# Substitutions in an antibody Fv modelled against FliT

The target was the flagellar protein FliT from Burkholderiaceae.

Target sequence: MNLKAEYFARYEALAAVSGRMLSAARGADWSALPELQDEFLRLVHGLKEADPGVALDESDLGRKLGLIRRILADDAAIRDLASPEVARLSALFEARRSTKVLTDLYRARG

Starting Fv, numbered sequentially along each chain: VH: EVKLEESGGGLVQPGGSMKLSCVASGFNFDDYDMNWVRQSPEKGLEWVAEIDDDDDDVVTYYAESVKGRFTISSDKSKRSVYLQMNNLRAEDTGIYFCSLGGINLEYWGQGTLVTVSS VL: QAVVTQESALTTSPGETVTLTCRSSTGAVTNLIFVNWVQEKPDHLFTGLIGGTSSRFPGVPARFSGSLIGDKAALTITGAQTDDEAIYFCALLIGNSWVFGGGTKLTVL

Predicted starting complex, target first:
């Protein structure tokens, strides 16, 4: 079993969920977001505790930060689309902590 | 509408102490870390401190120039962040801004002036 | 002890494309460094423009874009407007610390 490969597979899954959230927002499918947010947060929780098994070299760090940057871009786009709908969407995003969560991942082990 | 308001600045002598406050509204306070950044003519913009107030853990970070002298803290119930500044020096003079951030420096307050002079 | 260097001033005209750059004394600004761009207008009115090197914050006009060009971070304003006259700071996240550039004063004539 390759711990580093599994570590990055979890980041890829997180980026995929982020992309699905953006697709839902673009399609105005706002009611889909709470379940996607729950999945997103579960994946983040697993990543905060994850051990890649080896020190990440510069290429690995670039890959990690690139995936975080993609998720940041998705988050910014979702928030921009949601801007005219803020009052209606506030309850759906109550547990959303993407900037803080992504900051925690940036600072996490790896 | 995101709103950050700093207060507590003023004139203080070297070696003195001062506490700055930042009150936040218009966003989910749990969605952001909170920063203090200062601006001076001599050094430009300088990051000072950050607080990550997760309900179970509070983690703080400091610029080397202020470590041991400044303490950042927060009170989520008041939607507030504080900067306790001790043993102030002339080089601490500047306009102090709170900002929402972590890995983003998205929203900024209007600043509060701190002048350290004899 | 990174020093972040920006052009001190640039002049452009309405409708022109202008690129501001941001260099680090410690080496190339790579994808290992998150970059933010922040706009300052009178009187000390700071607004975030770009995070994650290239992602516009909500409400930021599409004419603003962030990128890496060669060894530097860059902010490009495509079709500058008179309202874009401001001071622009880059900030590099190095470890857990932000390091700001000296700021570029952009004049739009």
């Amino acid at each position: 079993m390759n711990l580093k490969a599994e570590y990055f597979a979890r980041y890829e899954a997180l980026a995929a969920v982020s992309g699905r959230m953006l697709s839902a927002a673009r399609g105005a499918d706002w009611s889909a977001l709470p379940e996607l947010q729950d999945e997103f947060l579960r994946l983040v929780h697993g990543l905060k505790e994850a051990d890649p098994g080896v020190a990440l070299d510069e290429s690995d760090l670039g890959r990690k930060l690139g995936l975080i940057r993609r998720i940041l871009a998705d988050d910014a786009a979702i928030r921009d689309l949601a801007s005219p709908e803020v009052a209606r969407l506030s309850a759906l995003f109550e547990a959303r902590r993407s900037t803080k969560v992504l900051t925690d991942l940036y600072r996490a082990r790896g | 509408e995101v709103k950050l308001e700093e207060s507590g600045g003023g004139l203080v002598q070297p070696g003195g102490s001062m506490k700055l406050s930042c009150v936040a509204s218009g966003f989910n306070f749990d969605d952001y870390d909170m920063n203090w950044v200062r601006q001076s003519p001599e050094k430009g913009l300088e990051w000072v401190a950050e607080i990550d107030d997760d309900d179970d853990d509070v983690v703080t970070y400091y610029a080397e120039s202020v470590k041991g002298r400044f303490t950042i803290s927060s009170d989520k119930s008041k939607r507030s962040v504080y900067l306790q500044m001790n043993n102030l020096r002339a080089e601490d003079t500047g306009i102090y801004f709170c900002s929402l951030g972590g890995i983003n420096l998205e929203y900024w307050g209007q600043g509060t002036l701190v002048t350290v002079s004899s | 002890q990174a020093v972040v260097t920006q052009e001190s001033a640039l002049t452009t005209s309405p409708g022109e494309t202008v690129t501001l750059t941001c260099r680090s004394s410690t080496g190339a600004v790579t994808n290992l460094i998150f970059v933010n761009w922040v706009q300052e207008k009178p009187d000390h009115l700071f607004t975030g423009l770009i995070g994650g090197t290239s992602s516009r914050f909500p409400g930021v006009p599409a004419r603003f874009s962030g990128s890496l060009i060669g060894d530097k971070a860059a902010l490009t304003i495509t079709g500058a407007q008179t309202d874009d006259e401001a001071i622009y700071f880059c900030a590099l996240l190095i470890g857990n610390s932000w390091v700001f550039g000296g700021g570029t004063k952009l004049t739009v004539l």

All structures and binding effects described here were predicted by computation, and none is an experimental observation.

1. The light-chain mutant F34N/G52M ranked far lower than the starting design, which remained the template. Light-chain F34, in CDR-L1, had packed against target L65, I68, R69 and Y106, while G52, in CDR-L2, had made a backbone hydrogen bond to target R69. The mutant could not be placed reliably on FliT. Loss of the aromatic ring or added bulk at the glycine could each have been responsible.

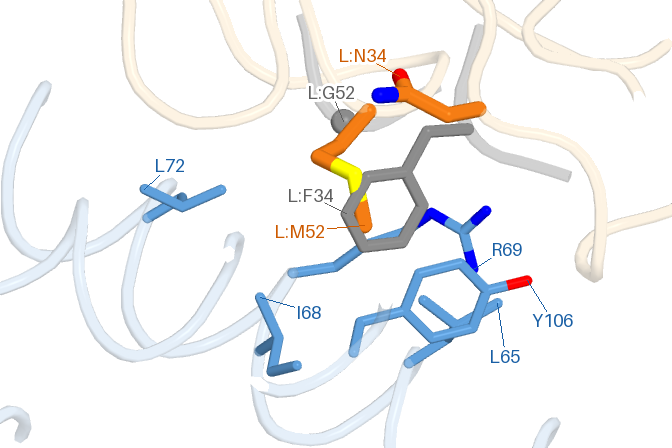
Light-chain F34N/G52M near target L65, I68, R69 and Y106, with old side chains in gray, new ones in orange and target residues in blue. In every panel, a dashed line is a polar contact in that particular model; only those that persist from model to model count as bonds in the text.

2. Heavy-chain D33I strengthened the modelled interaction and became the template. In CDR-H1, the aspartate's salt bridges to target K100 and R107 gave way to isoleucine packing against K100 and T103. Nonpolar contact with the lysine's long stem may have been more useful than another charge in this already acidic part of the antibody. Nearby, heavy-chain F27 and N28 gained contacts with target R96, while D31 lost a backbone hydrogen bond to target K100 and Y32 left target T99.

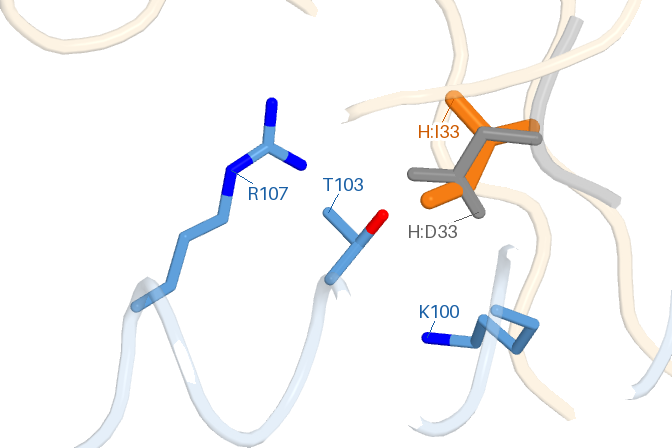
Heavy-chain D33I beside target K100, T103 and R107.

3. Light-chain P58Q/L93M was predicted to bind much more weakly and was discarded. In CDR-L2, proline had rested against target R79 and D80, whereas glutamine reached only R79. Methionine in CDR-L3 kept the leucine's contact with target Y106, but heavy-chain F27 and N28 lost their contacts in the target's E94–R96 stretch. Removing proline may have loosened the loop, although neither substitution was tested alone.

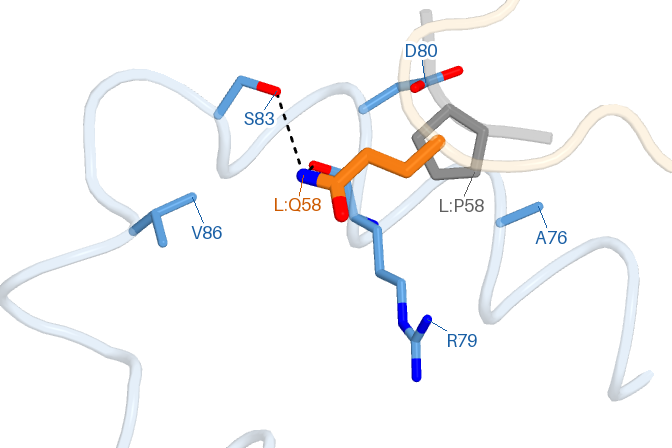
Light-chain P58Q with target A76, R79 and D80.

4. Combining heavy-chain I103L with light-chain S55T gave a better predicted binder, and both were carried forward in the template. Like isoleucine, the CDR-H3 leucine packed against target L72, L102, T103 and Y106 and made a backbone hydrogen bond to T103. The CDR-L2 threonine likewise stayed against target A73. Light-chain P58 gained contact with target A76, and light-chain G95 lost its hydrogen bond to target Y106. A closer nonpolar fit was plausible, but the credit could not be divided.

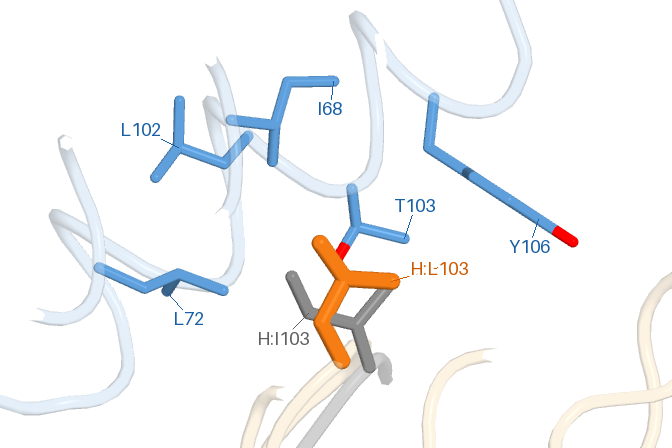
Heavy-chain I103L among target L72, L102, T103 and Y106.

5. With light-chain T55N, the modelled interaction became weaker, so threonine was retained. Asparagine still touched target A73 and added a hydrogen bond to the backbone of target R69. That bond apparently did not repay the cost of putting an amide against alanine, a surface perhaps better matched by threonine's methyl group.

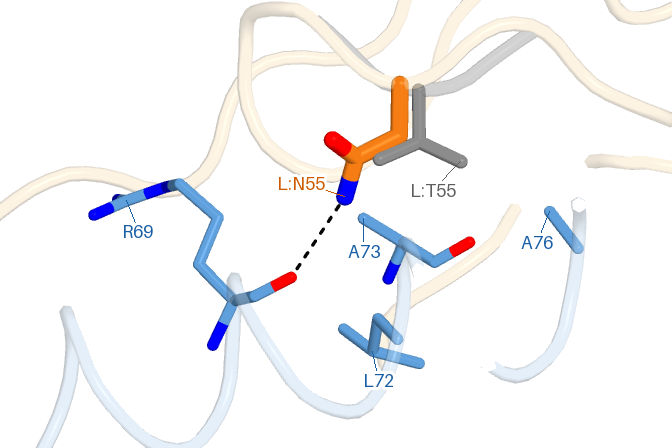
Light-chain T55N beside target R69 and A73.

6. Heavy-chain G101Q underperformed the template by a wide margin in silico and was rejected. This CDR-H3 glycine had only grazed target T99, yet the glutamine mutant had no dependable binding orientation. Glycine probably mattered through its small size or its backbone freedom, which may have helped position heavy-chain L103.

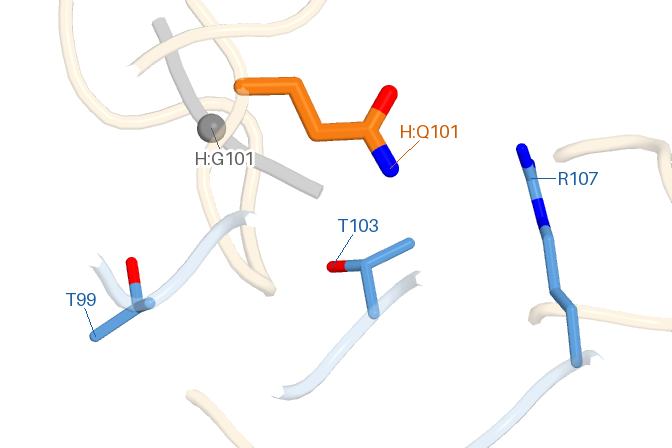
Heavy-chain G101Q near target T99 and T103.

7. Light-chain I33M was a much poorer predicted binder and was set aside. The CDR-L1 isoleucine had engaged target R69 through a backbone hydrogen bond, which methionine could also form in principle. The contacts therefore did not explain why the mutant's placement became uncertain, though the branched side chain may have supported the loop's shape.

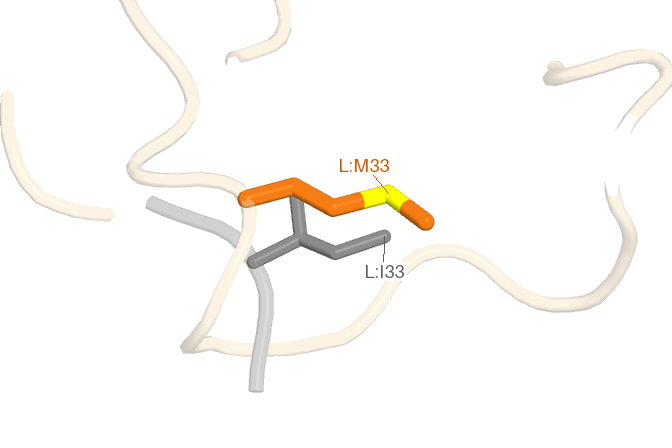
Light-chain I33M laid onto the template's pose, with no target residue near enough to be drawn.

8. Heavy-chain F27I/D52E ranked about level with the template, which was kept. Isoleucine in CDR-H1 lost the phenylalanine's packing against target E94 and R96. Glutamate in CDR-H2 preserved the packing and salt bridge with target K100, lost the bridge to R107, and remained close to the like-charged target D104. Heavy-chain D31 shifted from target K100 to A95. The lost contacts seemed dispensable, unless opposing effects had cancelled.

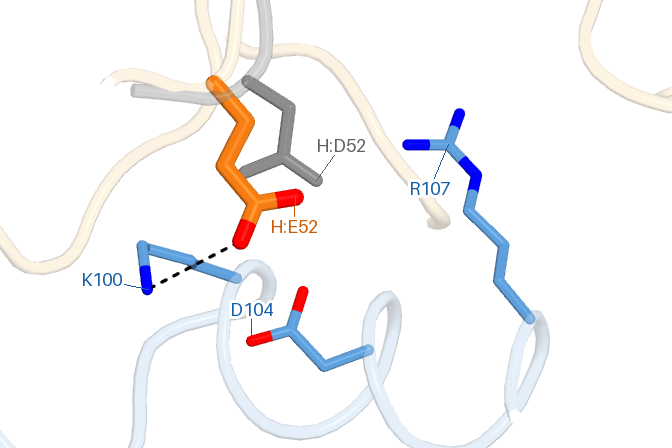
Heavy-chain D52E with target K100, D104 and R107.

9. Predicted binding was far weaker for heavy-chain I33R/E50Q, and the template stood. Heavy-chain I33 had packed against target K100 and T103, and E50, in CDR-H2, had formed a salt bridge with target R107. No trustworthy complex emerged for the mutant. Adding a positive charge and removing a negative one probably suited this basic patch poorly, though the separate effects were unknown.

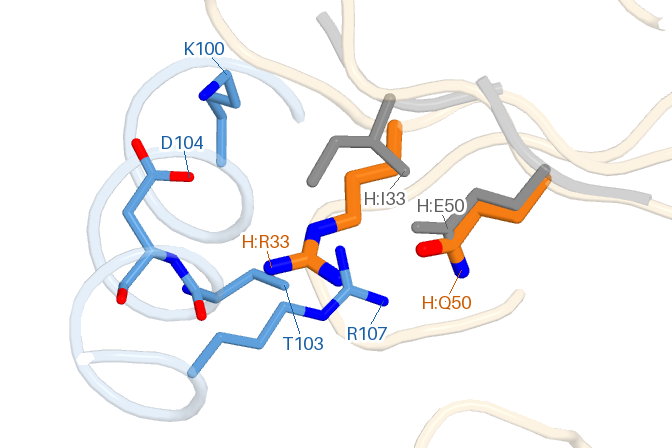
Heavy-chain I33R/E50Q laid onto the template's pose, near target K100, T103, D104 and R107.

10. Heavy-chain D52N with light-chain F34Y ranked far lower and was dropped. The model could not settle on a binding mode. Asparagine lacked the charge behind the aspartate's salt bridges to target K100 and R107, while tyrosine added a hydroxyl to the ring that had lain against target L65, I68, R69 and Y106. Either could have been costly, and as with F34N, the second substitution prevented a verdict on light-chain position 34 alone.

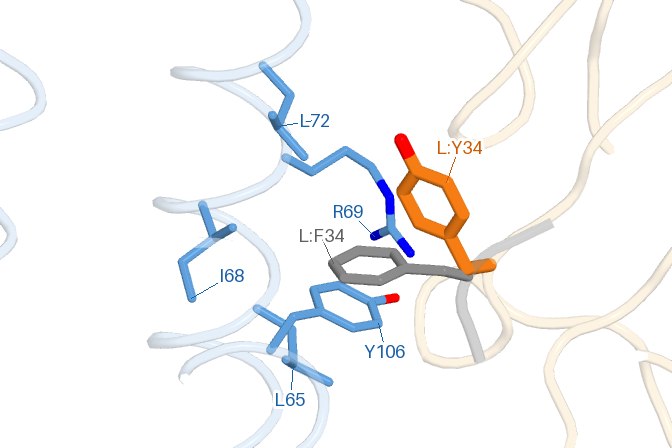
Light-chain F34Y among target L65, I68, R69 and Y106.

11. Light-chain G52L greatly weakened the modelled interaction and was not adopted. The glycine's backbone had hydrogen-bonded to target R69, whereas the leucine mutant could not be positioned with confidence. This single substitution suggested that the site had little room for a large side chain, consistent with the earlier mutant containing G52M.

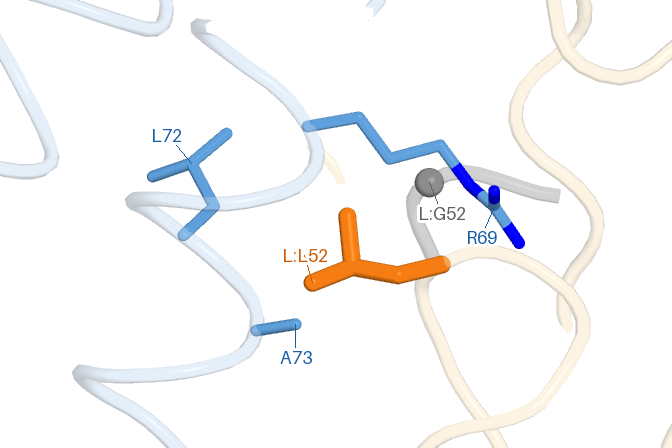
Light-chain G52L near target R69, L72 and A73.

12. Heavy-chain D31Y with light-chain N96D left predicted binding essentially unchanged, and neither was kept. In CDR-H1, tyrosine packed against target A95 in place of the aspartate's contact with K100 and backbone hydrogen bond to R96. In CDR-L3, a hydrogen bond to target R107 became a salt bridge. Light-chain G95 regained its bond to target Y106, while heavy-chain F27 left target R96. The new charge pair may have added little because heavy-chain acids already engaged that arginine.

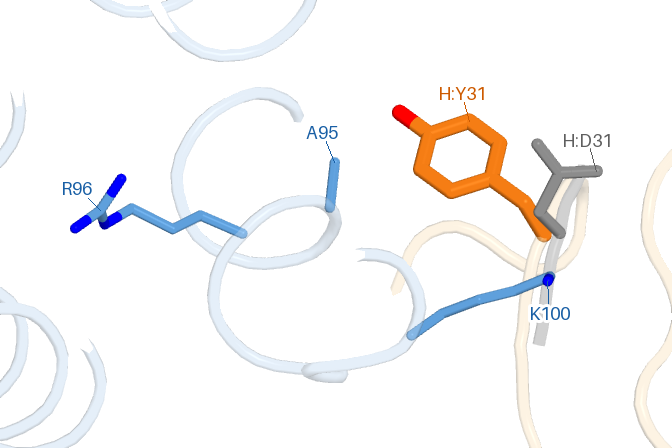
Heavy-chain D31Y with target A95, R96 and K100.

13. Heavy-chain D31Y alone also performed much like the template in silico and did not replace it. The tyrosine merely brushed target K100, and the bond to target R96 was absent. The position thus appeared tolerant, and comparison with the preceding mutant suggested that light-chain N96D had been roughly neutral too.

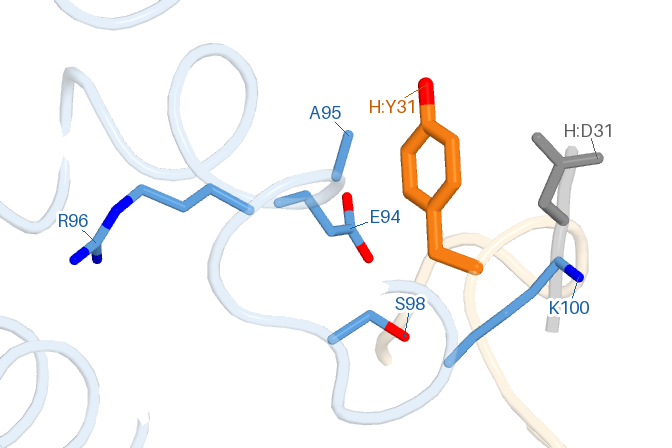
Heavy-chain D31Y near target R96, S98 and K100.

14. For heavy-chain D54E/N104D the ranking hardly moved, so the template was retained. The longer CDR-H2 acid kept its salt bridge to target K100 and reached K48 as well, but still lay near target D104. In CDR-H3, aspartate packed against target T99 as asparagine had, and heavy-chain F27 lost contact with target R96. An extra salt bridge to a flexible lysine may have been worth little in water.

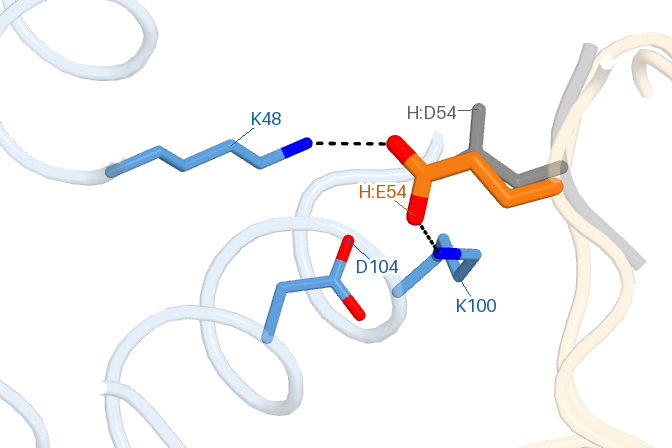
Heavy-chain D54E with target K48, K100 and D104.

15. Heavy-chain G102L was predicted to bind far more weakly and was abandoned. The CDR-H3 glycine had sat lightly against target T99 and T103, whereas leucine packed against K100. Heavy-chain D31 and I33 both lost contact with that lysine, and D31 packed against target R96, which F27 no longer touched. The added bulk seemed to have displaced useful CDR-H1 packing.

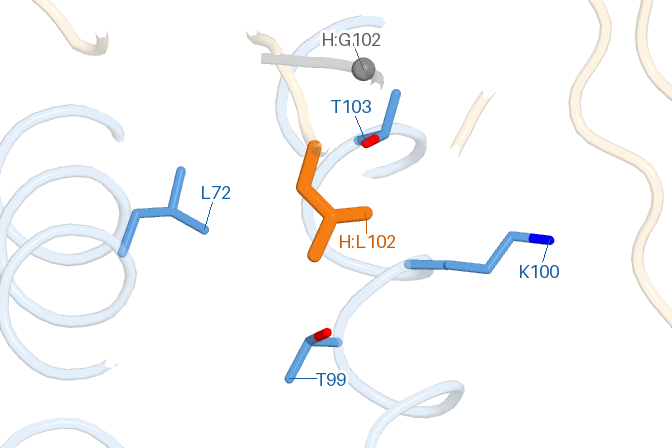
Heavy-chain G102L near target T99, K100 and T103, with the old binder laid onto the new pose.

16. Heavy-chain Y107D outperformed the template in silico and replaced it. The CDR-H3 tyrosine had made only glancing contact with target R79 and A95. Aspartate formed a salt bridge with target R96, and the neighbouring heavy-chain E106 gained one to the same arginine. Giving R96 acidic partners apparently outweighed the loss of heavy-chain F27 packing there and of light-chain P58 packing against target A76.

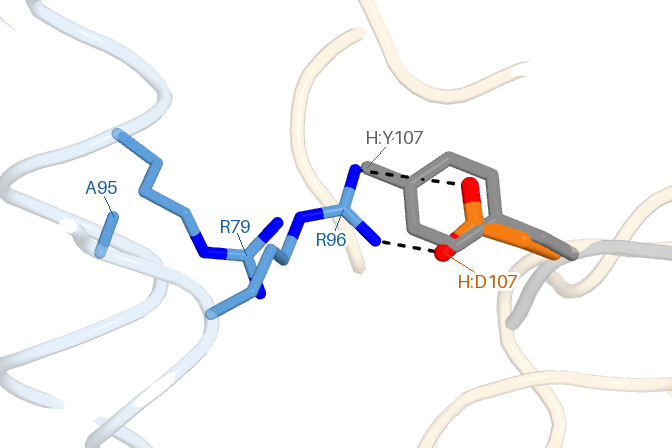
Heavy-chain Y107D with target R79, A95 and R96.

The best design combined heavy-chain D33I/I103L/Y107D with light-chain S55T. It ranked far higher than the starting Fv, and its interface was predicted with confidence.

Final Fv: VH: EVKLEESGGGLVQPGGSMKLSCVASGFNFDDYIMNWVRQSPEKGLEWVAEIDDDDDDVVTYYAESVKGRFTISSDKSKRSVYLQMNNLRAEDTGIYFCSLGGLNLEDWGQGTLVTVSS VL: QAVVTQESALTTSPGETVTLTCRSSTGAVTNLIFVNWVQEKPDHLFTGLIGGTSTRFPGVPARFSGSLIGDKAALTITGAQTDDEAIYFCALLIGNSWVFGGGTKLTVL

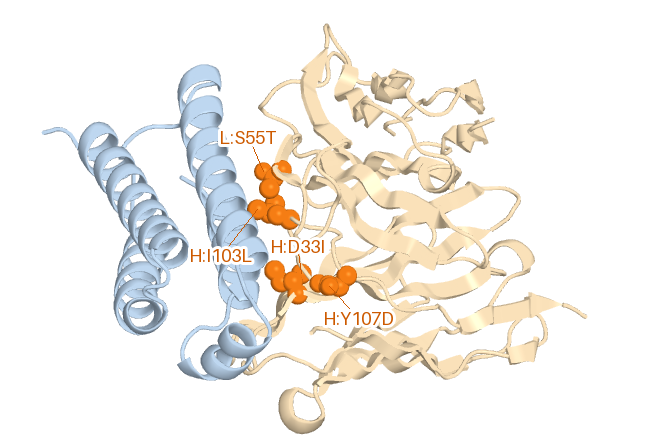
The final complex, with FliT in pale blue, the Fv in pale orange and side chains that differ from the start as orange spheres.

Overall, the predictions favored a nonpolar core bordered by acids. Heavy-chain L103 and light-chain F34 and L93 covered the target surface formed by L65, I68, L72, L102 and Y106. Heavy-chain position 33 favored isoleucine against target K100 and T103, and light-chain position 55 favored threonine over asparagine against target A73. Around this core, heavy-chain E50, D52 and D54 paired with target K100 and R107, while heavy-chain E106 and D107 served target R79 and R96. Backbone bonds from CDR-L1 and CDR-L2 held target R69.

The predictions disfavored large side chains at heavy-chain G101 and G102 and light-chain G52, as well as methionine at light-chain I33. Paired substitutions argued, less directly, against replacing light-chain F34 or P58 or making the heavy chain less acidic opposite target K100 and R107. Additional polar contacts were not sufficient in themselves: the added acid that improved predicted binding faced target R96, which had previously lacked a salt bridge to the antibody.